# Nanobody substitutions against ribosome-binding factor A

Target, ribosome-binding factor A from Rubritalea: MSQRLDKINALMKREISSFVQKEFEFKNALVTISDVVLTDDLREGKVFVSVLGGHMANVLEKLTKHKGAIQKYINKRTNLRCTPVLIFRADTSAERGVGIVNLLDEVAKLATAPEEDEEK

Starting nanobody: EVQLQESGGGLVQAGGSLRLSCAASGSSISSYDIGWYRQAPGKQREVVAVINTFGKTWYVDSVKGRFTISRDNAKNTVYLQMNSLKPEDTAVYYCNVVRFYSRGPQEWGKGTLVTVSS

Predicted complex (target, then binder):
Amino acid sequence: MSQRLDKINALMKREISSFVQKEFEFKNALVTISDVVLTDDLREGKVFVSVLGGHMANVLEKLTKHKGAIQKYINKRTNLRCTPVLIFRADTSAERGVGIVNLLDEVAKLATAPEEDEEK
Amino acid sequence: EVQLQESGGGLVQAGGSLRLSCAASGSSISSYDIGWYRQAPGKQREVVAVINTFGKTWYVDSVKGRFTISRDNAKNTVYLQMNSLKPEDTAVYYCNVVRFYSRGPQEWGKGTLVTVSS
Repeated sequence: MSQRLDKINALMKREISSFVQKEFEFKNALVTISDVVLTDDLREGKVFVSVLGGHMANVLEKLTKHKGAIQKYINKRTNLRCTPVLIFRADTSAERGVGIVNLLDEVAKLATAPEEDEEK
Repeated sequence: EVQLQESGGGLVQAGGSLRLSCAASGSSISSYDIGWYRQAPGKQREVVAVINTFGKTWYVDSVKGRFTISRDNAKNTVYLQMNSLKPEDTAVYYCNVVRFYSRGPQEWGKGTLVTVSS
């Protein structure tokens, strides 16, 4: 990944985070944009979302429903020739970090749920 | 890299109040999402409150309305104001940066002990 792409990813993360924090309200939840990863051609961008206290599916649905407003804001702020199409994804690493207090429950879930293929 | 130190714990009767401090050095606290965590004897560490860089806050349900997290960037410090304390709030309290995608070990301070007597 080029240094230019890293710079663009960081800019996108900052601008999307600013818009979401300013323009969205999530009851009893703290929503964080934890990473943004654009494709090399800048046509698509994955936006990784972390949620404390709320329901991840509801947050992703709300962000996706209003992605046009987010994309318009980015276009205005960054002056990119093409606005990337945003795809909002759950950040499972944040769930594990916030769930430290439920480690025993997390171990039990791993024993009964499909594992990531990196195990062993 | 930011280094954090907890203080302000002590013994307090149920219904009382304490204010914990999380003093930062080495870097500005304004650049980090900061969380307060606690660990009761024999239990795992749990997140209690978070304040992000935009000043928005989150609290675990058991402390809502009683605890307030705040940030003073000029003093490079994050606070946890704890009111209406209950014996179940007895724990060692820690502050730390809130990290996503972190792979390295997260360093924890010694914490500050809060004991709430009935």

The starting nanobody binds mainly through CDR2 in the model. Its F54 rests on target helix residues S17, S18 and Q21, while its N52 and K56 hydrogen-bond to Q21. Binder V50 and W58 cover L30 and L52 on the target's strands. In CDR3, F100 meets target T32 and S50, and Y101 meets target D91.

Numbering is sequential along each chain and follows no antibody scheme. Each variant is compared with its parent, the best design so far. All structures and outcomes are computed, and none is measured.

## 1. V50I and F54I

On a first computed look, V50I with F54I seems to hurt binding badly. The parent's V50 touches target L30 and L52, and its F54 lies along the helix, but the variant has no reliable placement. Crowding at 50 or loss of the flat ring at 54 could be responsible.

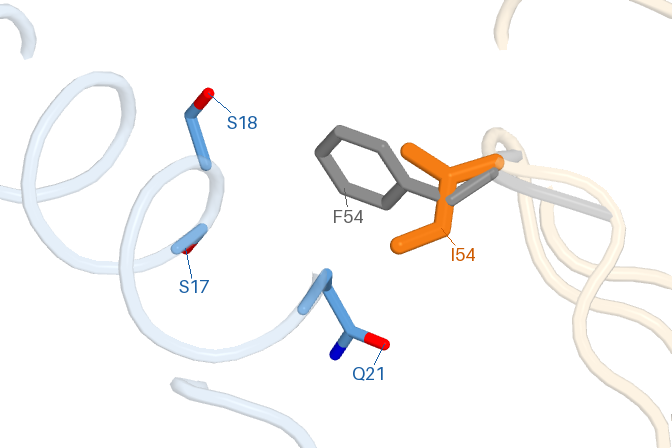
F54I overlaid on the parent's pose, with the old side chain gray, the new one orange and target S17, S18 and Q21 blue. The close-ups each come from a single predicted structure, whose polar contacts are dashed; the text follows the consensus of the predictions, so the two can differ.

## 2. F54D

Against the parent, F54D ranks far lower for predicted binding, and no convincing complex forms. Aspartate is short, charged and costly to shield from water, so it is probably a poor replacement for a ring covering target S17, S18 and Q21.

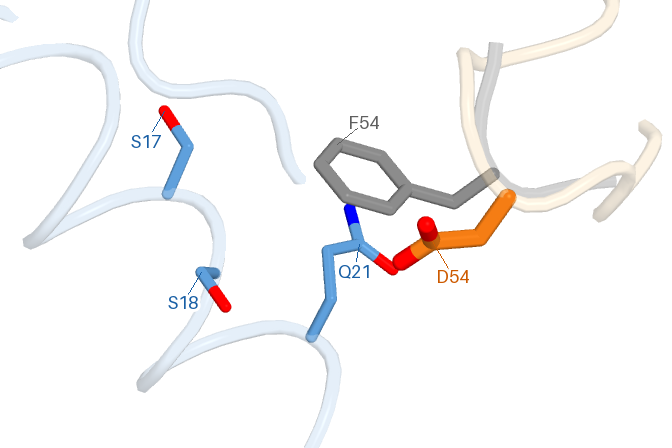
F54D beside target S17, S18 and Q21.

## 3. F54Y and K56S

F54Y with K56S appears to impair modelled binding, leaving the docking uncertain. Tyrosine preserves the ring, whereas serine is probably too short to reproduce lysine's hydrogen bond to the target Q21 backbone. K56S is the likelier cause, though this pair does not isolate it.

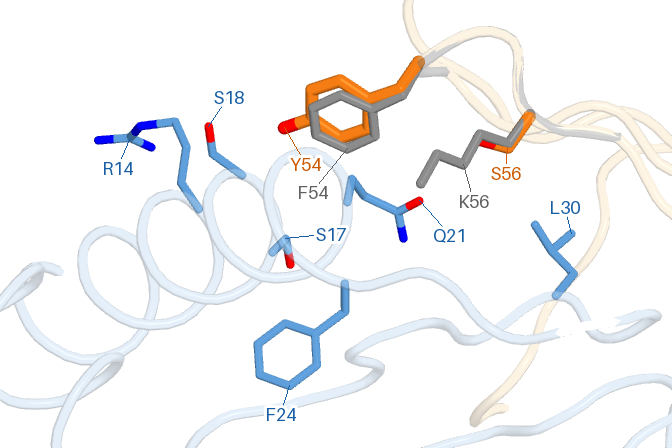
F54Y and K56S overlaid on the parent's pose, near target S17, S18, Q21 and F24.

## 4. F54N and W58N

F54N with W58N seems to weaken predicted binding severely. The parent's F54 covers the target helix, and its W58 spans target A29, L30, L52 and G53. Small polar amides likely cover neither patch well, and the variant cannot be placed with confidence.

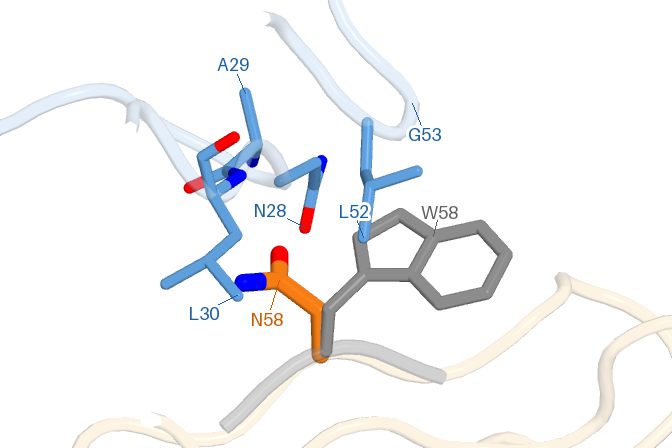
W58N overlaid on the parent's pose, near target A29, L30, L52 and G53.

## 5. T57L and Y101R

The T57L and Y101R variant ranks above the parent for predicted binding and replaces it. The pose shifts, and binder R101 keeps tyrosine's contact with target D91 while adding S34 and a salt bridge to D35. Binder position 57 goes from grazing target L30 to having no stable contact. Pairing a positive charge with this acidic patch is the plausible gain, although neither substitution is tested alone.

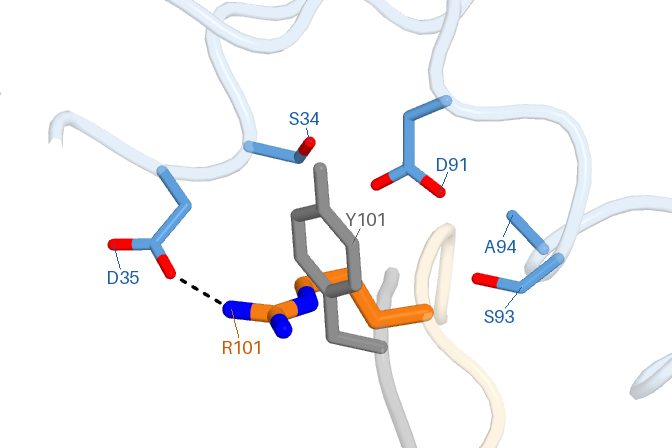
Y101R near target S34, D35 and D91, with the old binder overlaid on the new pose.

## 6. K56G

K56G appears to impair predicted binding greatly. Glycine removes the side chain that lies against target Q21 and hydrogen-bonds to its backbone. No dependable pose remains, suggesting that this parent relies on that link.

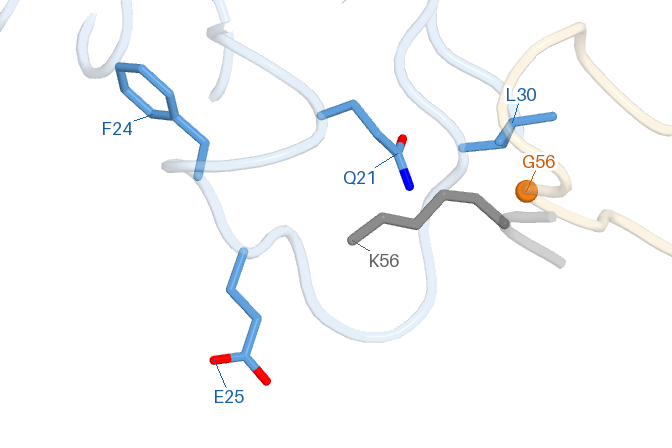
K56G near target Q21, F24, E25 and L30.

## 7. K56G and W58F

At a glance, K56G with W58F seems very damaging to computed binding, and the docking is unresolved. The lysine link to target Q21 is again removed, and phenylalanine offers less surface than tryptophan to target L30 and L52. Since K56G alone is already so costly, the effect of W58F is unknown.

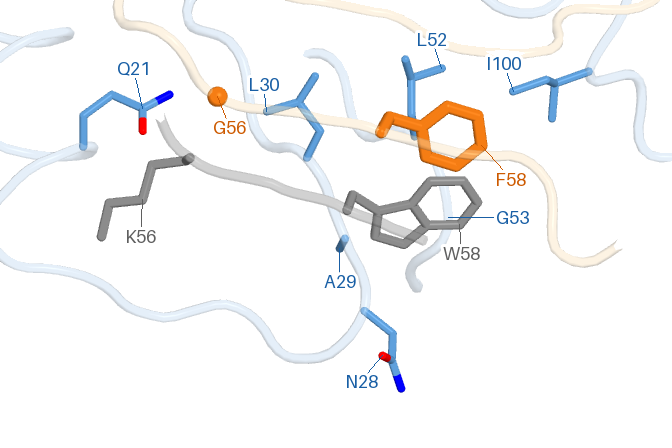
W58F and K56G near target Q21, L30, L52 and G53.

## 8. F54Y

Compared with the parent, F54Y ranks about equally for predicted binding and is not kept. Tyrosine covers the same target residues, S17, S18 and Q21, although the pose shifts and binder K56 stops packing against Q21. The helix seems to accept either ring, with no net benefit from the hydroxyl.

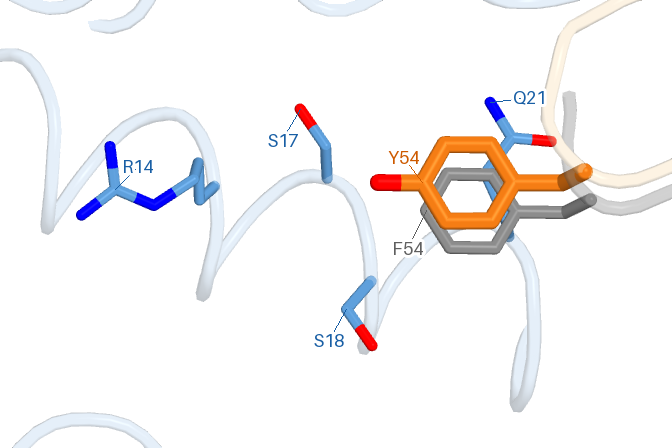
F54Y beside target R14, S17, S18 and Q21.

## 9. F100S and S102R

F100S with S102R appears to improve modelled binding, and both are carried forward. The nanobody adopts a different pose. Its F100 had rested on target T32 and S50, whereas S100 only brushes target D91 and S93. Binder position 102 has no persistent contact before or after. These contacts do not explain the gain, which may come from the reorientation.

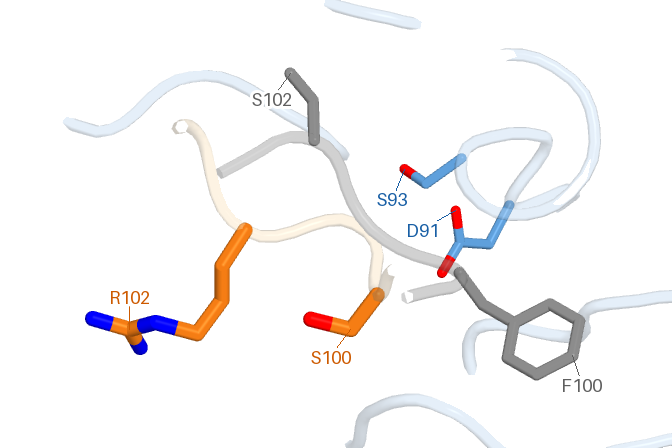
F100S and S102R with target D91 and S93, the old binder overlaid on the new pose.

## 10. K56G

On this parent, K56G seems to help predicted binding and is retained. The hydrogen bond to target Q21 disappears, and glycine scarcely reaches target L30. The gains lie in the framework, where binder Q44 meets target V98 and the backbones of binder R45 and V47 hydrogen-bond to that of target G99.

Removing lysine may let the reoriented nanobody settle against this loop. The contrast with variant 6 shows how strongly a substitution's effect can depend on its parent.

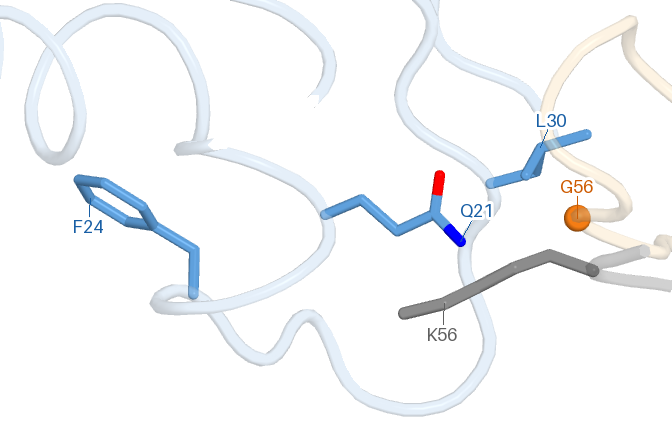
K56G near target Q21, F24 and L30.

## 11. R102E

R102E ranks far below the parent for computed binding. In the current parent, R102 forms a salt bridge with target D35. Glutamate pairs with target K13 instead but puts a negative charge near D35, and the new framework contacts with target V98 and G99 vanish. Repulsion at D35 probably contributes to the loss.

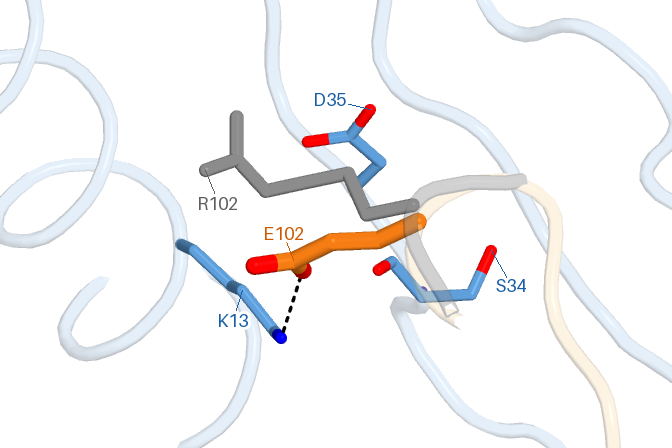
R102E near target K13, S34 and D35.

## 12. L57I and R99W

L57I with R99W appears to reduce predicted binding. Binder position 57 still only skims target L30. At 99, tryptophan keeps target S93 and trades R96 for G97, removing a close pairing of positive charges. However, framework contacts with target V98, G99 and I100 are lost, which may outweigh that relief.

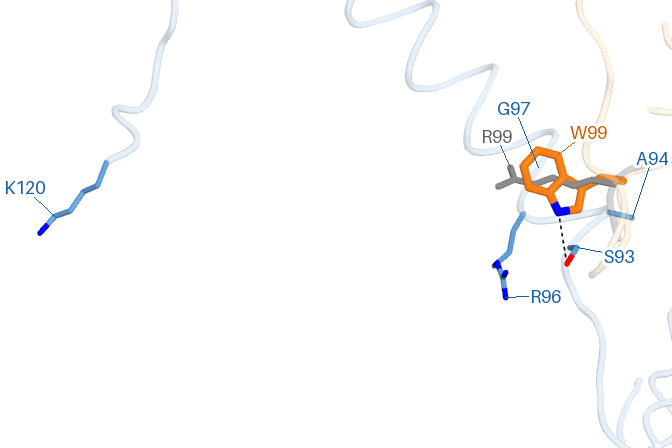
R99W near target S93, R96 and G97.

## 13. R99K and G104R

R99K with G104R seems to hurt modelled binding substantially. Lysine retains target S93 but loses arginine's contact with target R96, while binder position 104 remains without a steady partner. Framework contacts with target V98 and G99 again drop out. Charge alone may be insufficient at 99, or CDR3 may need glycine's flexibility at 104.

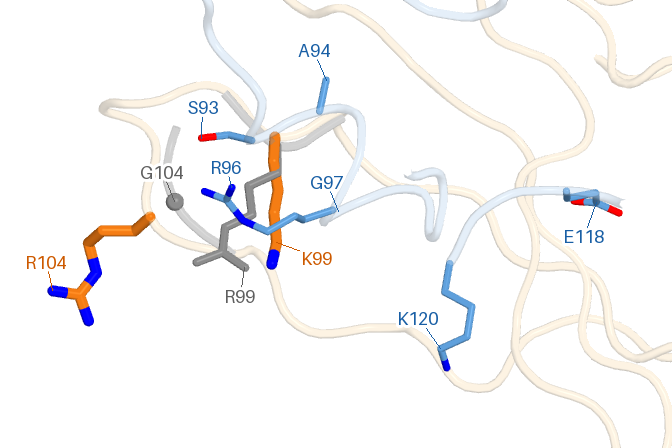
R99K and G104R with target S93, R96, G97 and E118.

## 14. D33H

Set against the parent, D33H ranks far lower for predicted binding and yields no trustworthy pose. Binder D33, in CDR1, makes only marginal contact with target T32, which does not account for so large an effect.

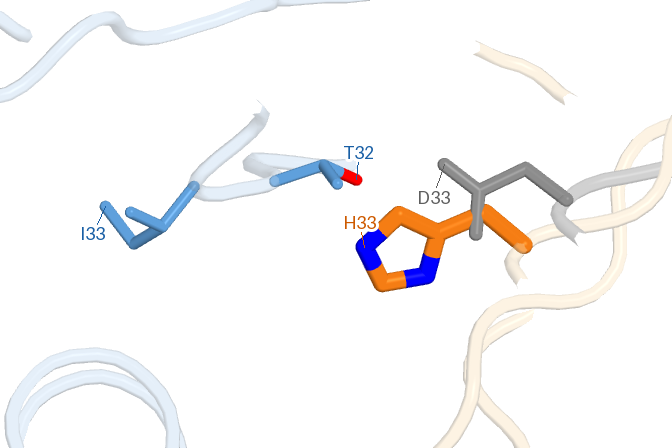
D33H near target T32 and I33.

## 15. G56Y and G104T

G56Y with G104T appears to impair computed binding sharply, with no clear docking. In the parent, G56 grazes target L30 and G104 has no lasting contact. Either glycine may provide room or a backbone shape that the replacement cannot.

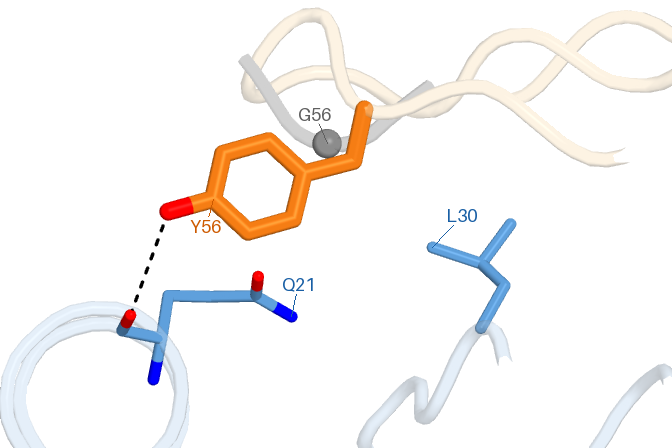
G56Y near target Q21 and L30.

## 16. F54P and L57P

F54P with L57P seems to lower predicted binding. The parent's F54 spans target R14, S17, S18 and Q21, whereas proline holds only Q21, through packing and a backbone hydrogen bond. Binder position 57 stays peripheral. Binder N52 gains packing against target T32, but framework contacts with target V98 and G99 are lost. Reduced helix coverage or a stiffer CDR2 could explain the decline.

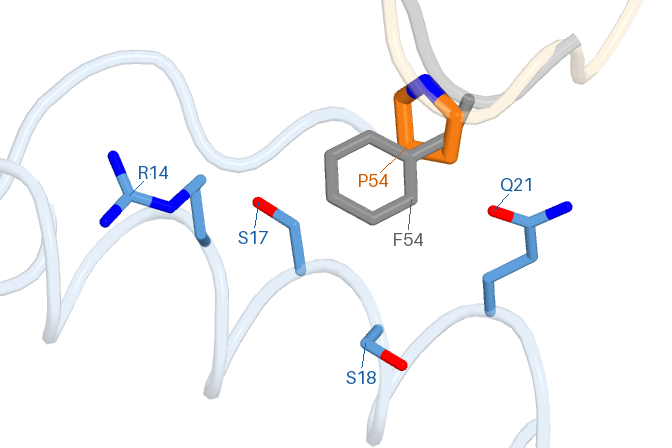
F54P beside target R14, S17, S18 and Q21.

## 17. N52K and R102Y

The N52K and R102Y variant ranks far beneath the parent for modelled binding, and its placement is uncertain. The parent's N52 touches target L30 and hydrogen-bonds to T32, a fit that the longer lysine may disrupt. Tyrosine at 102 cannot maintain the salt bridge to target D35.

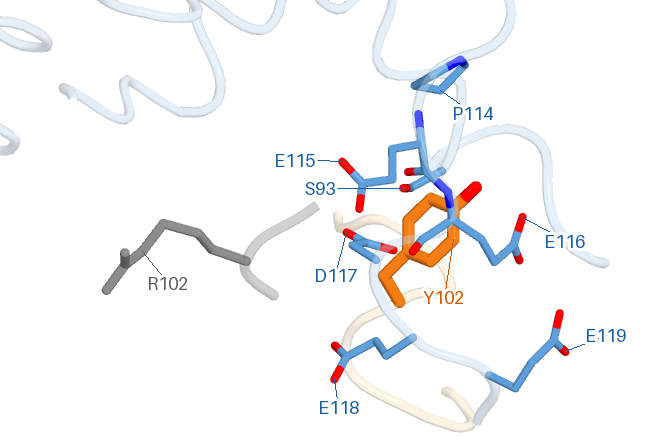
R102Y overlaid on the parent's pose, with target S93 and P114 through E119.

## 18. W58M and S100Q

W58M with S100Q appears to weaken predicted binding greatly, and no reliable complex emerges. Methionine lacks the broad ring that covers target L30, L52 and G53. Glutamine may also crowd the spot where serine lightly meets target S34, D91 and S93.

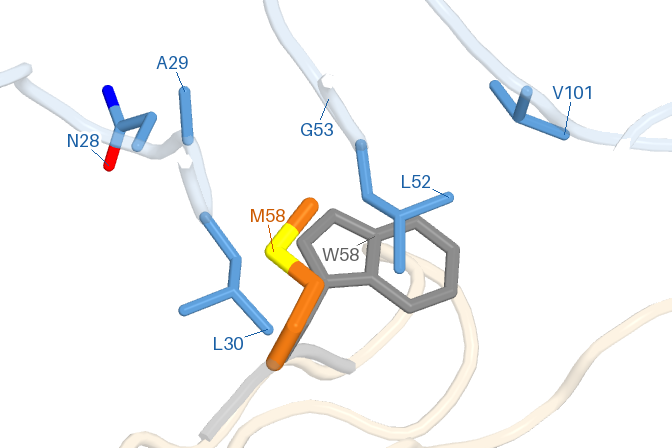
W58M overlaid on the parent's pose, near target L30, L52 and G53.

## 19. D33S and R102Y

D33S with R102Y seems highly detrimental to computed binding, leaving no settled pose. It alters a faint contact with target T32 and removes the salt bridge to target D35. The lost bridge fits variants 11 and 17, but variant 14 shows that binder position 33 is also sensitive.

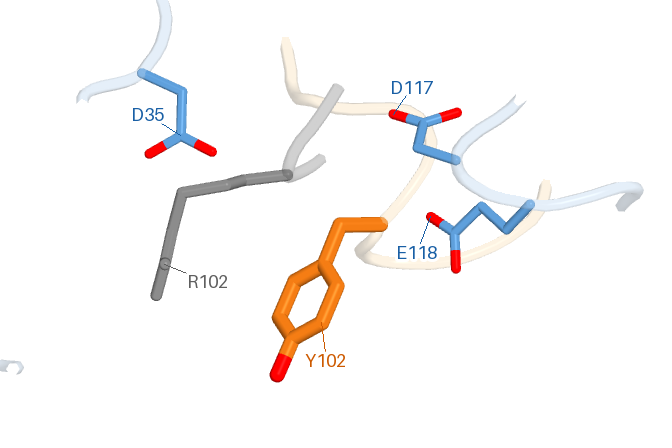
R102Y overlaid on the parent's pose, with target D35, D117 and E118.

## The resulting design

Variant 10 is the overall best. It carries K56G, T57L, F100S, Y101R and S102R, and ranks far above the start for predicted binding, with a confidently modelled interface.

Final sequence: EVQLQESGGGLVQAGGSLRLSCAASGSSISSYDIGWYRQAPGKQREVVAVINTFGGLWYVDSVKGRFTISRDNAKNTVYLQMNSLKPEDTAVYYCNVVRSRRRGPQEWGKGTLVTVSS

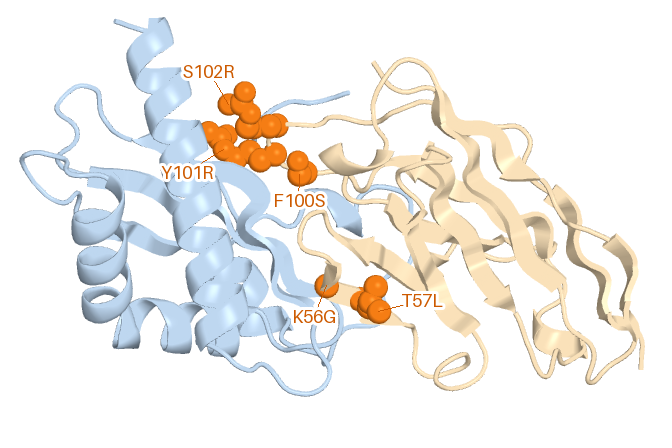
The final complex, with the target pale blue, the binder pale orange and side chains that differ from the start as orange spheres.

The predictions favor an aromatic ring at binder position 54 against the target helix, with V50 and W58 over target L30 and L52 and a compact N52 hydrogen-bonding to target T32. In CDR3, they favor arginines at 101 and 102 paired with target D35, alongside a small S100 and an R99 that meets target S93 and R96. Glycine at binder position 56 is favored only after the CDR3 changes that reorient the nanobody.

The framework completes the modelled interface: binder Y37, Q44 and W108 meet target V98, binder R45 and V47 bond to the target G99 backbone, and binder V47 and V60 touch target I100 and V101, respectively. The predictions disfavor changes that loosen this grip, non-aromatic residues at binder position 54 and negative charge at 102. Binder D33, W58 and G104 are also best left in place, although most of that evidence comes from paired substitutions.